Engineer: The target is glutathione peroxidase, from a eukaryote, and the binder is a 73-residue miniprotein.

Target sequence: MASQSKTSVHDYVVKDARGNDVNLSSYKGKVLLIVNVASQCGLTNSNYTELAEVYGKYKDQGLEILAFPCNQFGAQEPGTNEQILEFACTRFKAEYPIFDKVDVNGEKAAPLYKFLKSSKGGLLGDDIKWNFSKFLVDKEGNVADRYAPTTSPLSIEKDIKKLLEKN

Starting binder sequence: DDDEDAEAFLRRLGPILNDQERRMFEELRELMRRLLSPEEKAGYRRFLRRLGKESDDVIAEVFFGLMNEVANQ

Every structure here is modeled and every effect on binding is an estimate from those models, with nothing yet tested in the lab. The first mutation is I16V, in the binder's helix 1. What does Ile16 do before the change?

Analyst: Ile16 packs against the target's Leu43, one greasy side chain on another. The I16V mutant is predicted to leave binding about unchanged, so the starting design remains the current lead. Val16 still packs on Leu43. Valine is slightly smaller but just as apolar, which probably explains why so little changes.

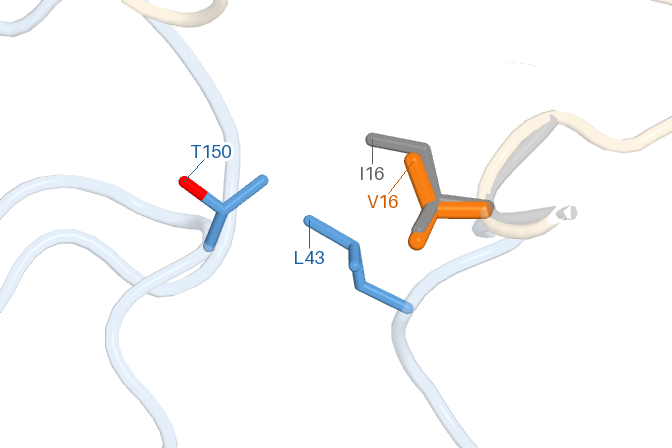
I16V beside the target's Leu43 and Thr150, with the old side chain in gray, the new one in orange and the target's residues in blue. Dashes in these pictures mark polar contacts in a single prediction; the text counts only contacts that most of the models share.

Engineer: Next is A60N, in helix 4. What is Ala60 touching?

Analyst: Ala60 rests its small side chain against the target's Thr150, in a loop. Replacing it with asparagine is predicted to weaken binding, and the mutation is dropped. The model doesn't place Asn60 reliably, so its new contacts can't be read. A likely reason is size: asparagine is bulkier than alanine, and polar as well, at a spot where a small residue already fits.

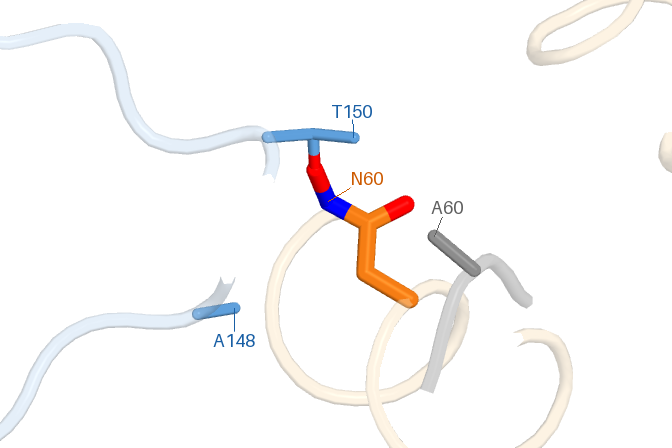
A60N beside the target's Ala148 and Thr150.

Engineer: Then Q20E, near the start of helix 2. It swaps a neutral amide for an acid of almost the same size.

Analyst: Gln20 is busy in the current lead. Its side chain hydrogen-bonds to the backbone of the target's Gly74 and to Gln76, and it also packs on Gln76. The Q20E mutant is expected to be a weaker binder, so Gln20 stays. No trustworthy position emerges for Glu20. Since the two side chains are so close in size, the added negative charge is the probable culprit.

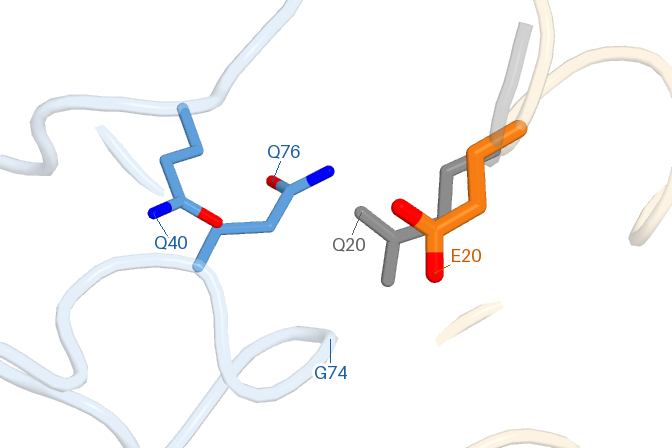
Q20E beside the target's Gln40, Gly74 and Gln76.

Engineer: Now two mutations arrive together, D5E + F63M, in helix 1 and helix 4. Do the old residues touch the target?

Analyst: Neither Asp5 nor Phe63 has a steady contact with it. The double mutant is predicted to strengthen binding by a large margin, and it becomes the current lead. Glu5 and Met63 don't reach the target either. What shifts is nearby: the binder's Asn68 now hydrogen-bonds to the backbone of the target's Gln72 and Gly74 instead of Lys129, while Met67 stops packing on Trp130. Those new bonds may be part of the gain, but nothing here separates the two mutations, so neither can be credited alone.

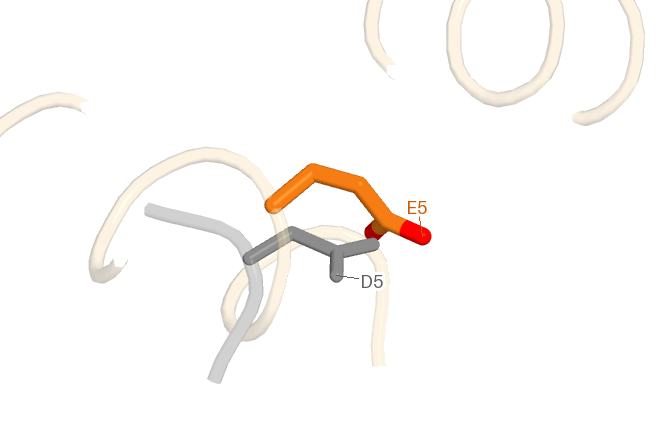
D5E, with no target residue close enough to be drawn.

Engineer: On that new lead, N18M changes the loop before helix 2. What is Asn18's job?

Analyst: Its side chain hydrogen-bonds to the backbone of the target's Gln40, and it packs on Gly42. The N18M mutant is expected to be a far weaker binder, and the lead keeps Asn18. The model can't settle where Met18 goes. Methionine's side chain is apolar and can't replace the amide's hydrogen bond, which probably accounts for much of the loss.

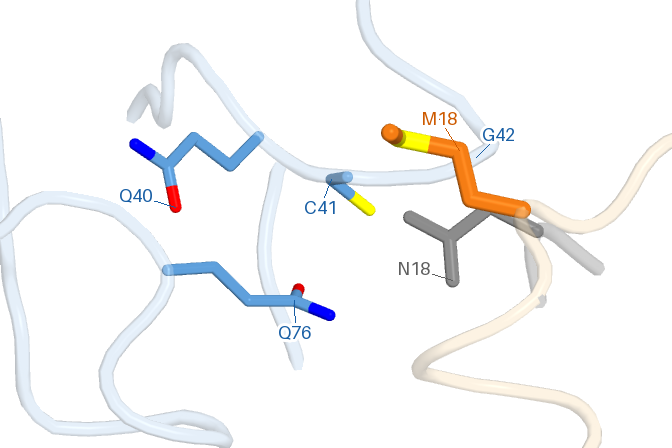
N18M beside the target's Gln40, Cys41, Gly42 and Gln76.

Engineer: N68D comes next, in helix 4. It's another exchange between an amide and an acid, at the residue that just gained new bonds.

Analyst: In the current lead, Asn68 hydrogen-bonds to the backbone of Gln72 and Gly74 and packs on Phe73 and Trp130, all on the target. N68D is predicted to weaken binding severely, so it isn't kept. Asp68 still packs on Phe73 and Trp130 and keeps the bond to Gly74, but the one to Gln72 is gone. The binder's Gln20 also stops packing on Gln76. The shapes are nearly equal, so the negative charge is the likelier problem.

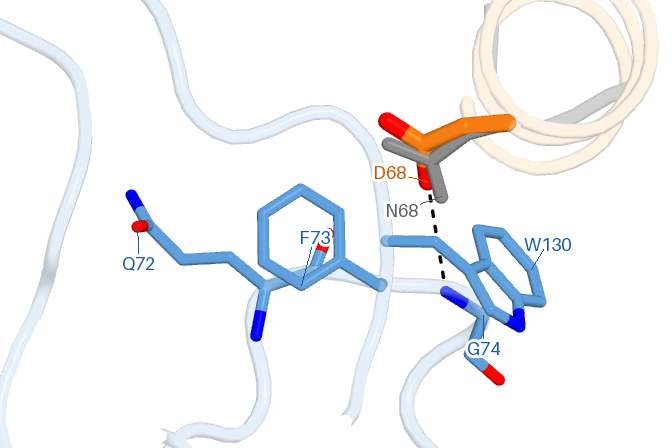
N68D beside the target's Gln72, Phe73, Gly74 and Trp130.

Engineer: What about F64I, also in helix 4? Both residues are hydrophobic.

Analyst: Phe64 packs on the target's Leu43 and Trp130. Even so, the F64I mutant is expected to be a much weaker binder, and Phe64 remains. Ile64 has no dependable placement in the model. Hydrophobicity alone seems not to be enough here; the flat aromatic ring, lost in isoleucine, is probably what suits the tryptophan.

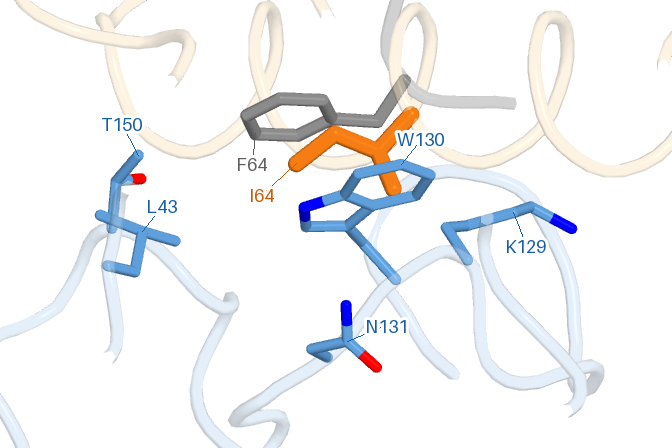
F64I, laid onto the earlier design's pose, beside the target's Leu43, Lys129, Trp130, Asn131 and Thr150.

Engineer: Another pair: E21M + R50K, in helices 2 and 3. Which of the two old residues meets the target?

Analyst: Only Glu21. It hydrogen-bonds to the backbone of Gly42 and to Gln76, and packs on Trp130. Arg50 has no steady contact. Together the mutations are predicted to weaken binding greatly, and the lead is unchanged. Neither Met21 nor Lys50 is placed with confidence. Methionine can't make glutamate's hydrogen bonds, which offers a plausible reason, though the pair leaves each mutation's share open.

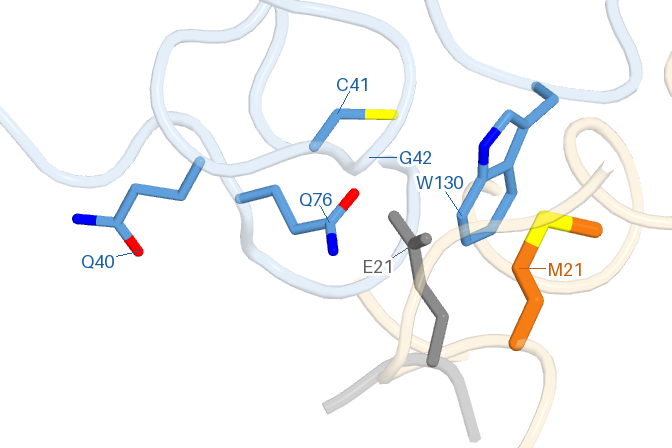
E21M, laid onto the earlier design's pose, beside the target's Gln40, Cys41, Gly42, Gln76 and Trp130.

Engineer: D56E + F64Y returns to Phe64, this time with a tyrosine, and lengthens an acid two turns earlier in the same helix.

Analyst: Phe64 packs on Leu43 and Trp130, as before, and Asp56 only grazes the target's Thr150. The double mutant is predicted to bind about as well as the current lead, which therefore stands. Tyr64 keeps both of Phe64's contacts, Glu56 still just brushes Thr150, and the binder's Val58 now packs on Leu123. Tyrosine retains the aromatic ring, which fits the idea that the ring matters at 64, although two mutations could also be offsetting each other.

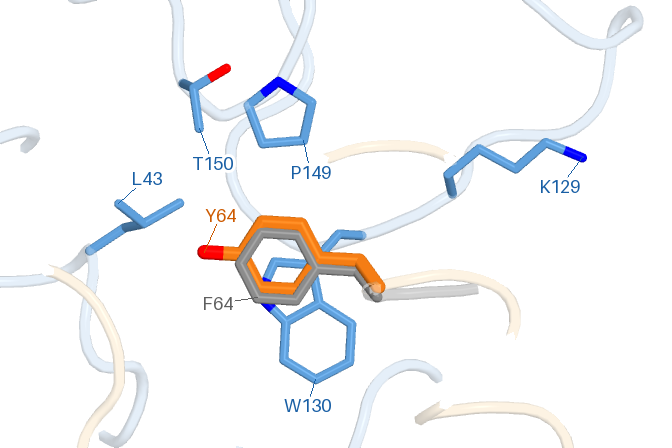
F64Y beside the target's Leu43, Lys129, Trp130, Pro149 and Thr150.

Engineer: A6M sits in helix 1. Does Ala6 contact the target?

Analyst: No, nothing steady. The A6M mutant is expected to be a stronger binder, and it becomes the current lead, on top of D5E and F63M. Met6 makes no steady contact either, so the interface doesn't explain the gain. Any effect would have to be indirect, and the model doesn't show what it is.

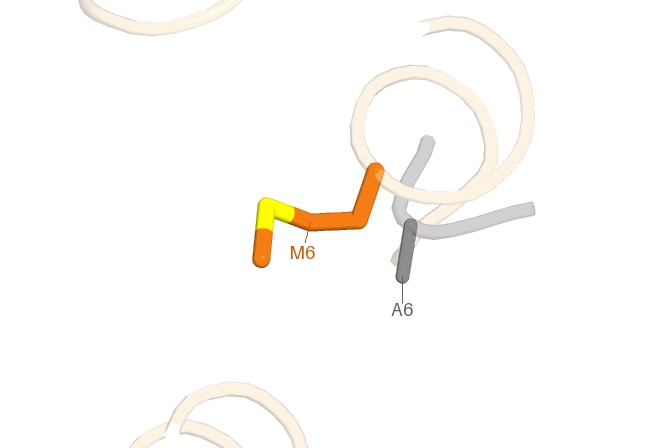
A6M, with no target residue close enough to be drawn.

Engineer: Back to position 21 with E21D, which keeps the charge and shortens the side chain. What is at stake?

Analyst: The same set of contacts: hydrogen bonds to the backbone of Gly42 and to Gln76, plus packing on Trp130. E21D is predicted to weaken binding by a wide margin, so Glu21 stays in the lead. Asp21 isn't placed reliably. Because the charge is the same, the missing length is the likely reason: an acid here apparently has to be long enough to reach its partners.

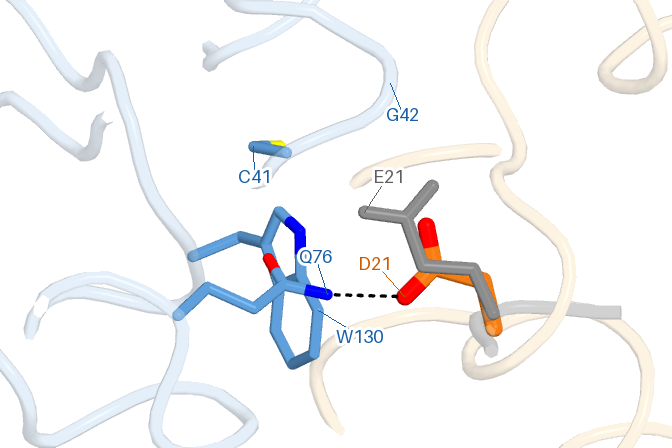
E21D beside the target's Cys41, Gly42, Gln76 and Trp130.

Engineer: Then M24L + E61F, one mutation in helix 2 and one in helix 4.

Analyst: Met24 packs on the target's Gly74 and Trp130, and Glu61 packs on Lys129 and Pro149. The double mutant is expected to be a far weaker binder, and neither mutation is carried forward. Both new side chains lack a confident position. Glutamate's charge is opposite to that of Lys129, and phenylalanine gives that up, but this pair can't show which mutation does the damage.

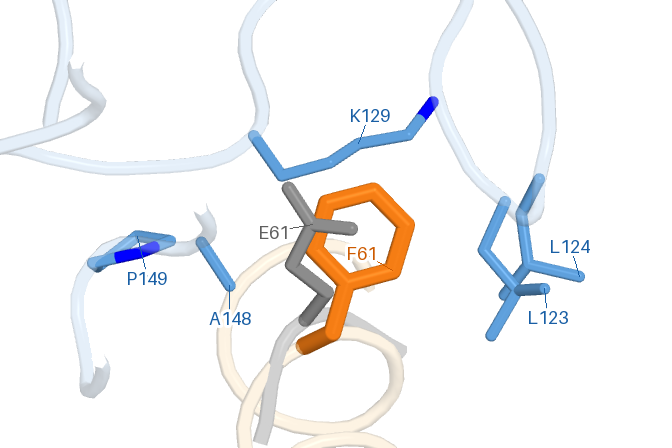
E61F beside the target's Leu123, Leu124, Lys129, Ala148 and Pro149.

Engineer: E61F on its own should help with that. Does Glu61 have the same contacts?

Analyst: Yes, Lys129 and Pro149. Alone, E61F is still predicted to weaken binding greatly, and the lead holds. Phe61 again has no clear placement. So this mutation is enough by itself to cause a large loss, probably because a bulky, uncharged ring replaces an acid next to a lysine. What M24L contributes remains unknown.

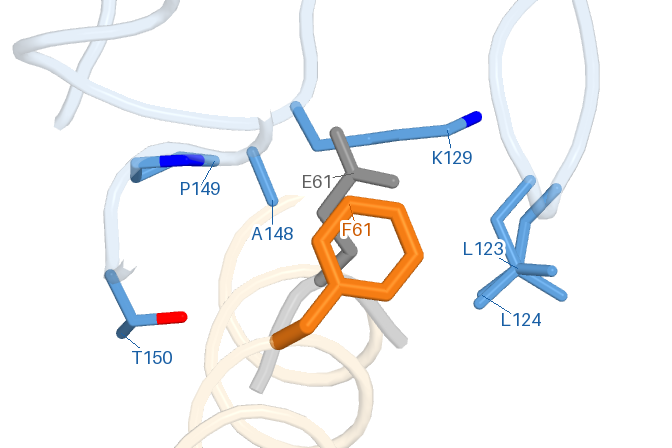
E61F alone, beside the target's Leu123, Leu124, Lys129, Ala148, Pro149 and Thr150.

Engineer: Q20S revisits the glutamine in helix 2, with a side chain that is still polar and neutral but much shorter.

Analyst: Gln20 bonds to the backbone of Gly74 and to Gln76, and packs on Gln76. The Q20S mutant is expected to be a weaker binder, so Gln20 is retained. Ser20 has no steady contact with the target, and the binder's Met24 loses its packing on Trp130. Serine is probably too short to reach what glutamine reaches.

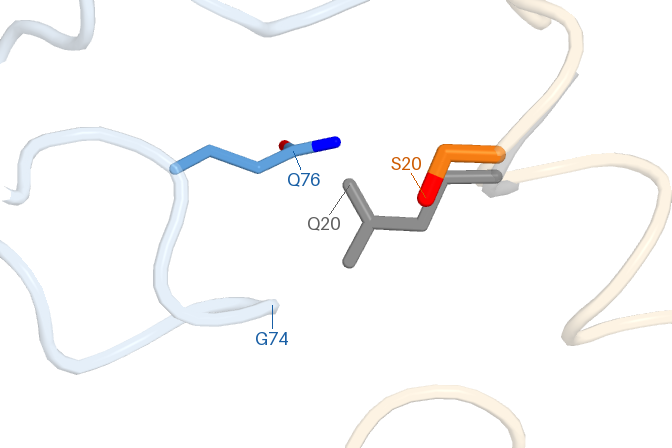
Q20S beside the target's Gly74 and Gln76.

Engineer: L31Y is further along helix 2. Is Leu31 at the interface?

Analyst: It makes no steady contact with the target. L31Y is predicted to strengthen binding, and the mutant becomes the current lead, now carrying D5E, A6M, L31Y and F63M. Tyr31 doesn't contact the target steadily either, so the contacts leave this improvement unexplained.

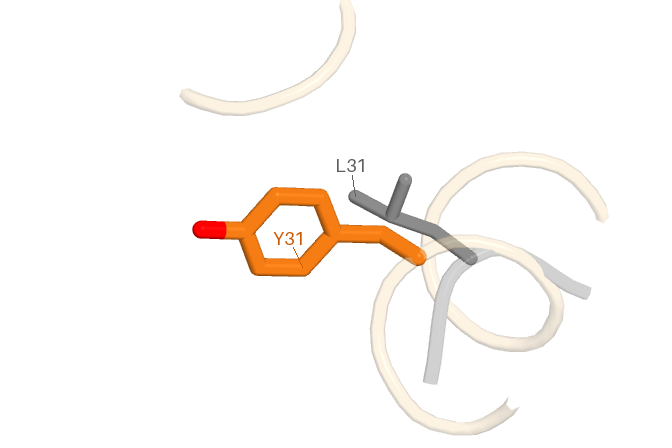
L31Y, with no target residue close enough to be drawn.

Engineer: I16V is tried again, now on this lead. Has Ile16's role changed?

Analyst: No, it still packs on Leu43. Once more the mutant is predicted to match the current lead, which stays as it is. Val16 packs on Leu43 too, in keeping with the view that either apolar side chain serves here.

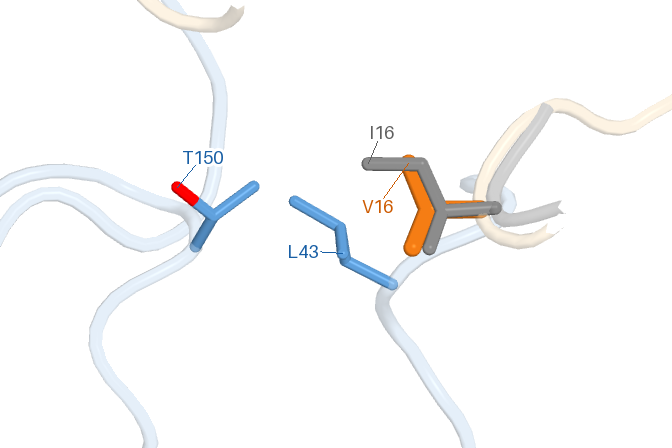
I16V on the later lead, beside the target's Leu43 and Thr150.

Engineer: And I16K, which puts a long, charged side chain at the same place?

Analyst: Starting from the same packing on Leu43, I16K is predicted to weaken binding, and Ile16 stays. Lys16 actually touches more of the target, packing on both Leu43 and Thr150. The extra contact doesn't pay, perhaps because a positive charge is a poor partner for leucine.

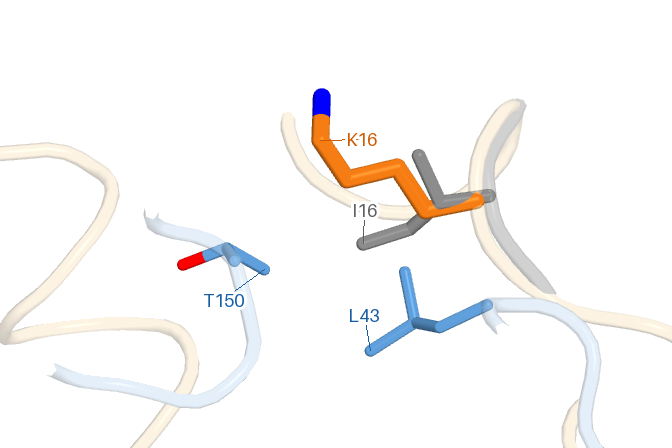
I16K beside the target's Leu43 and Thr150.

Engineer: N18S goes back to the loop, with a smaller polar residue. What does Asn18 hold in this lead?

Analyst: The hydrogen bond to the backbone of Gln40 and the packing on Gly42, as earlier. The N18S mutant is expected to be a weaker binder, so the lead doesn't change. Ser18 makes only slight contact with Gly42 and Gln76, and the binder's Glu61 loses its packing on Ala148. Serine is polar, but probably too small to do asparagine's work.

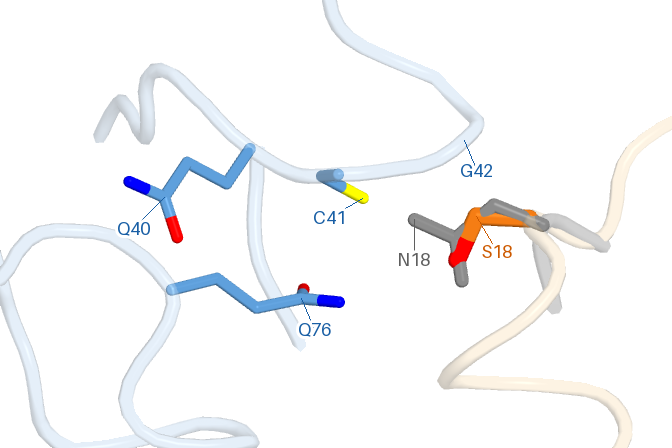
N18S beside the target's Gln40, Cys41, Gly42 and Gln76.

Engineer: Which design is the best overall, then?

Analyst: The one carrying D5E, A6M, L31Y and F63M. It is predicted to bind far more strongly than the starting design, and its modeled interface is a confident one.

Final binder sequence: DDDEEMEAFLRRLGPILNDQERRMFEELREYMRRLLSPEEKAGYRRFLRRLGKESDDVIAEVMFGLMNEVANQ

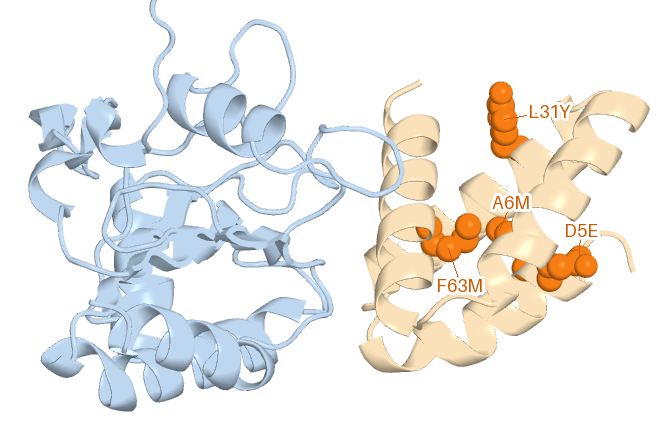
The whole final complex, with the target in pale blue, the binder in pale orange and the side chains that differ from the start as orange spheres.

Engineer: What do the predictions say this target wants from a binder?

Analyst: They favor polar side chains of the right length facing the target's loops. Position 18 wants asparagine, for the backbone of Gln40; methionine and serine both lose. Position 20 wants a neutral side chain as long as glutamine, and position 21 an acid as long as glutamate. Position 68 favors asparagine over aspartate, beside Gln72, Phe73 and Gly74.

The apolar spots are just as particular. Position 16 accepts isoleucine or valine against Leu43, but not lysine. Position 64 favors an aromatic ring against Leu43 and Trp130; tyrosine looks tolerable, though it was only seen together with D56E. Position 61 favors glutamate near Lys129, and phenylalanine there is costly. At position 60, small alanine beats asparagine in the one comparison available.

So the things to avoid are a negative charge at 20 or 68, a shortened side chain at 18, 20 or 21, and a bulky ring at 61.

Engineer: And the four mutations that are kept?

Analyst: None of them touches the target steadily. A6M and L31Y each help in the predictions when added alone, while D5E and F63M are known only as a pair. The lesson is to preserve the contacts that work and also to explore positions away from them, without assuming the reason for a gain is understood.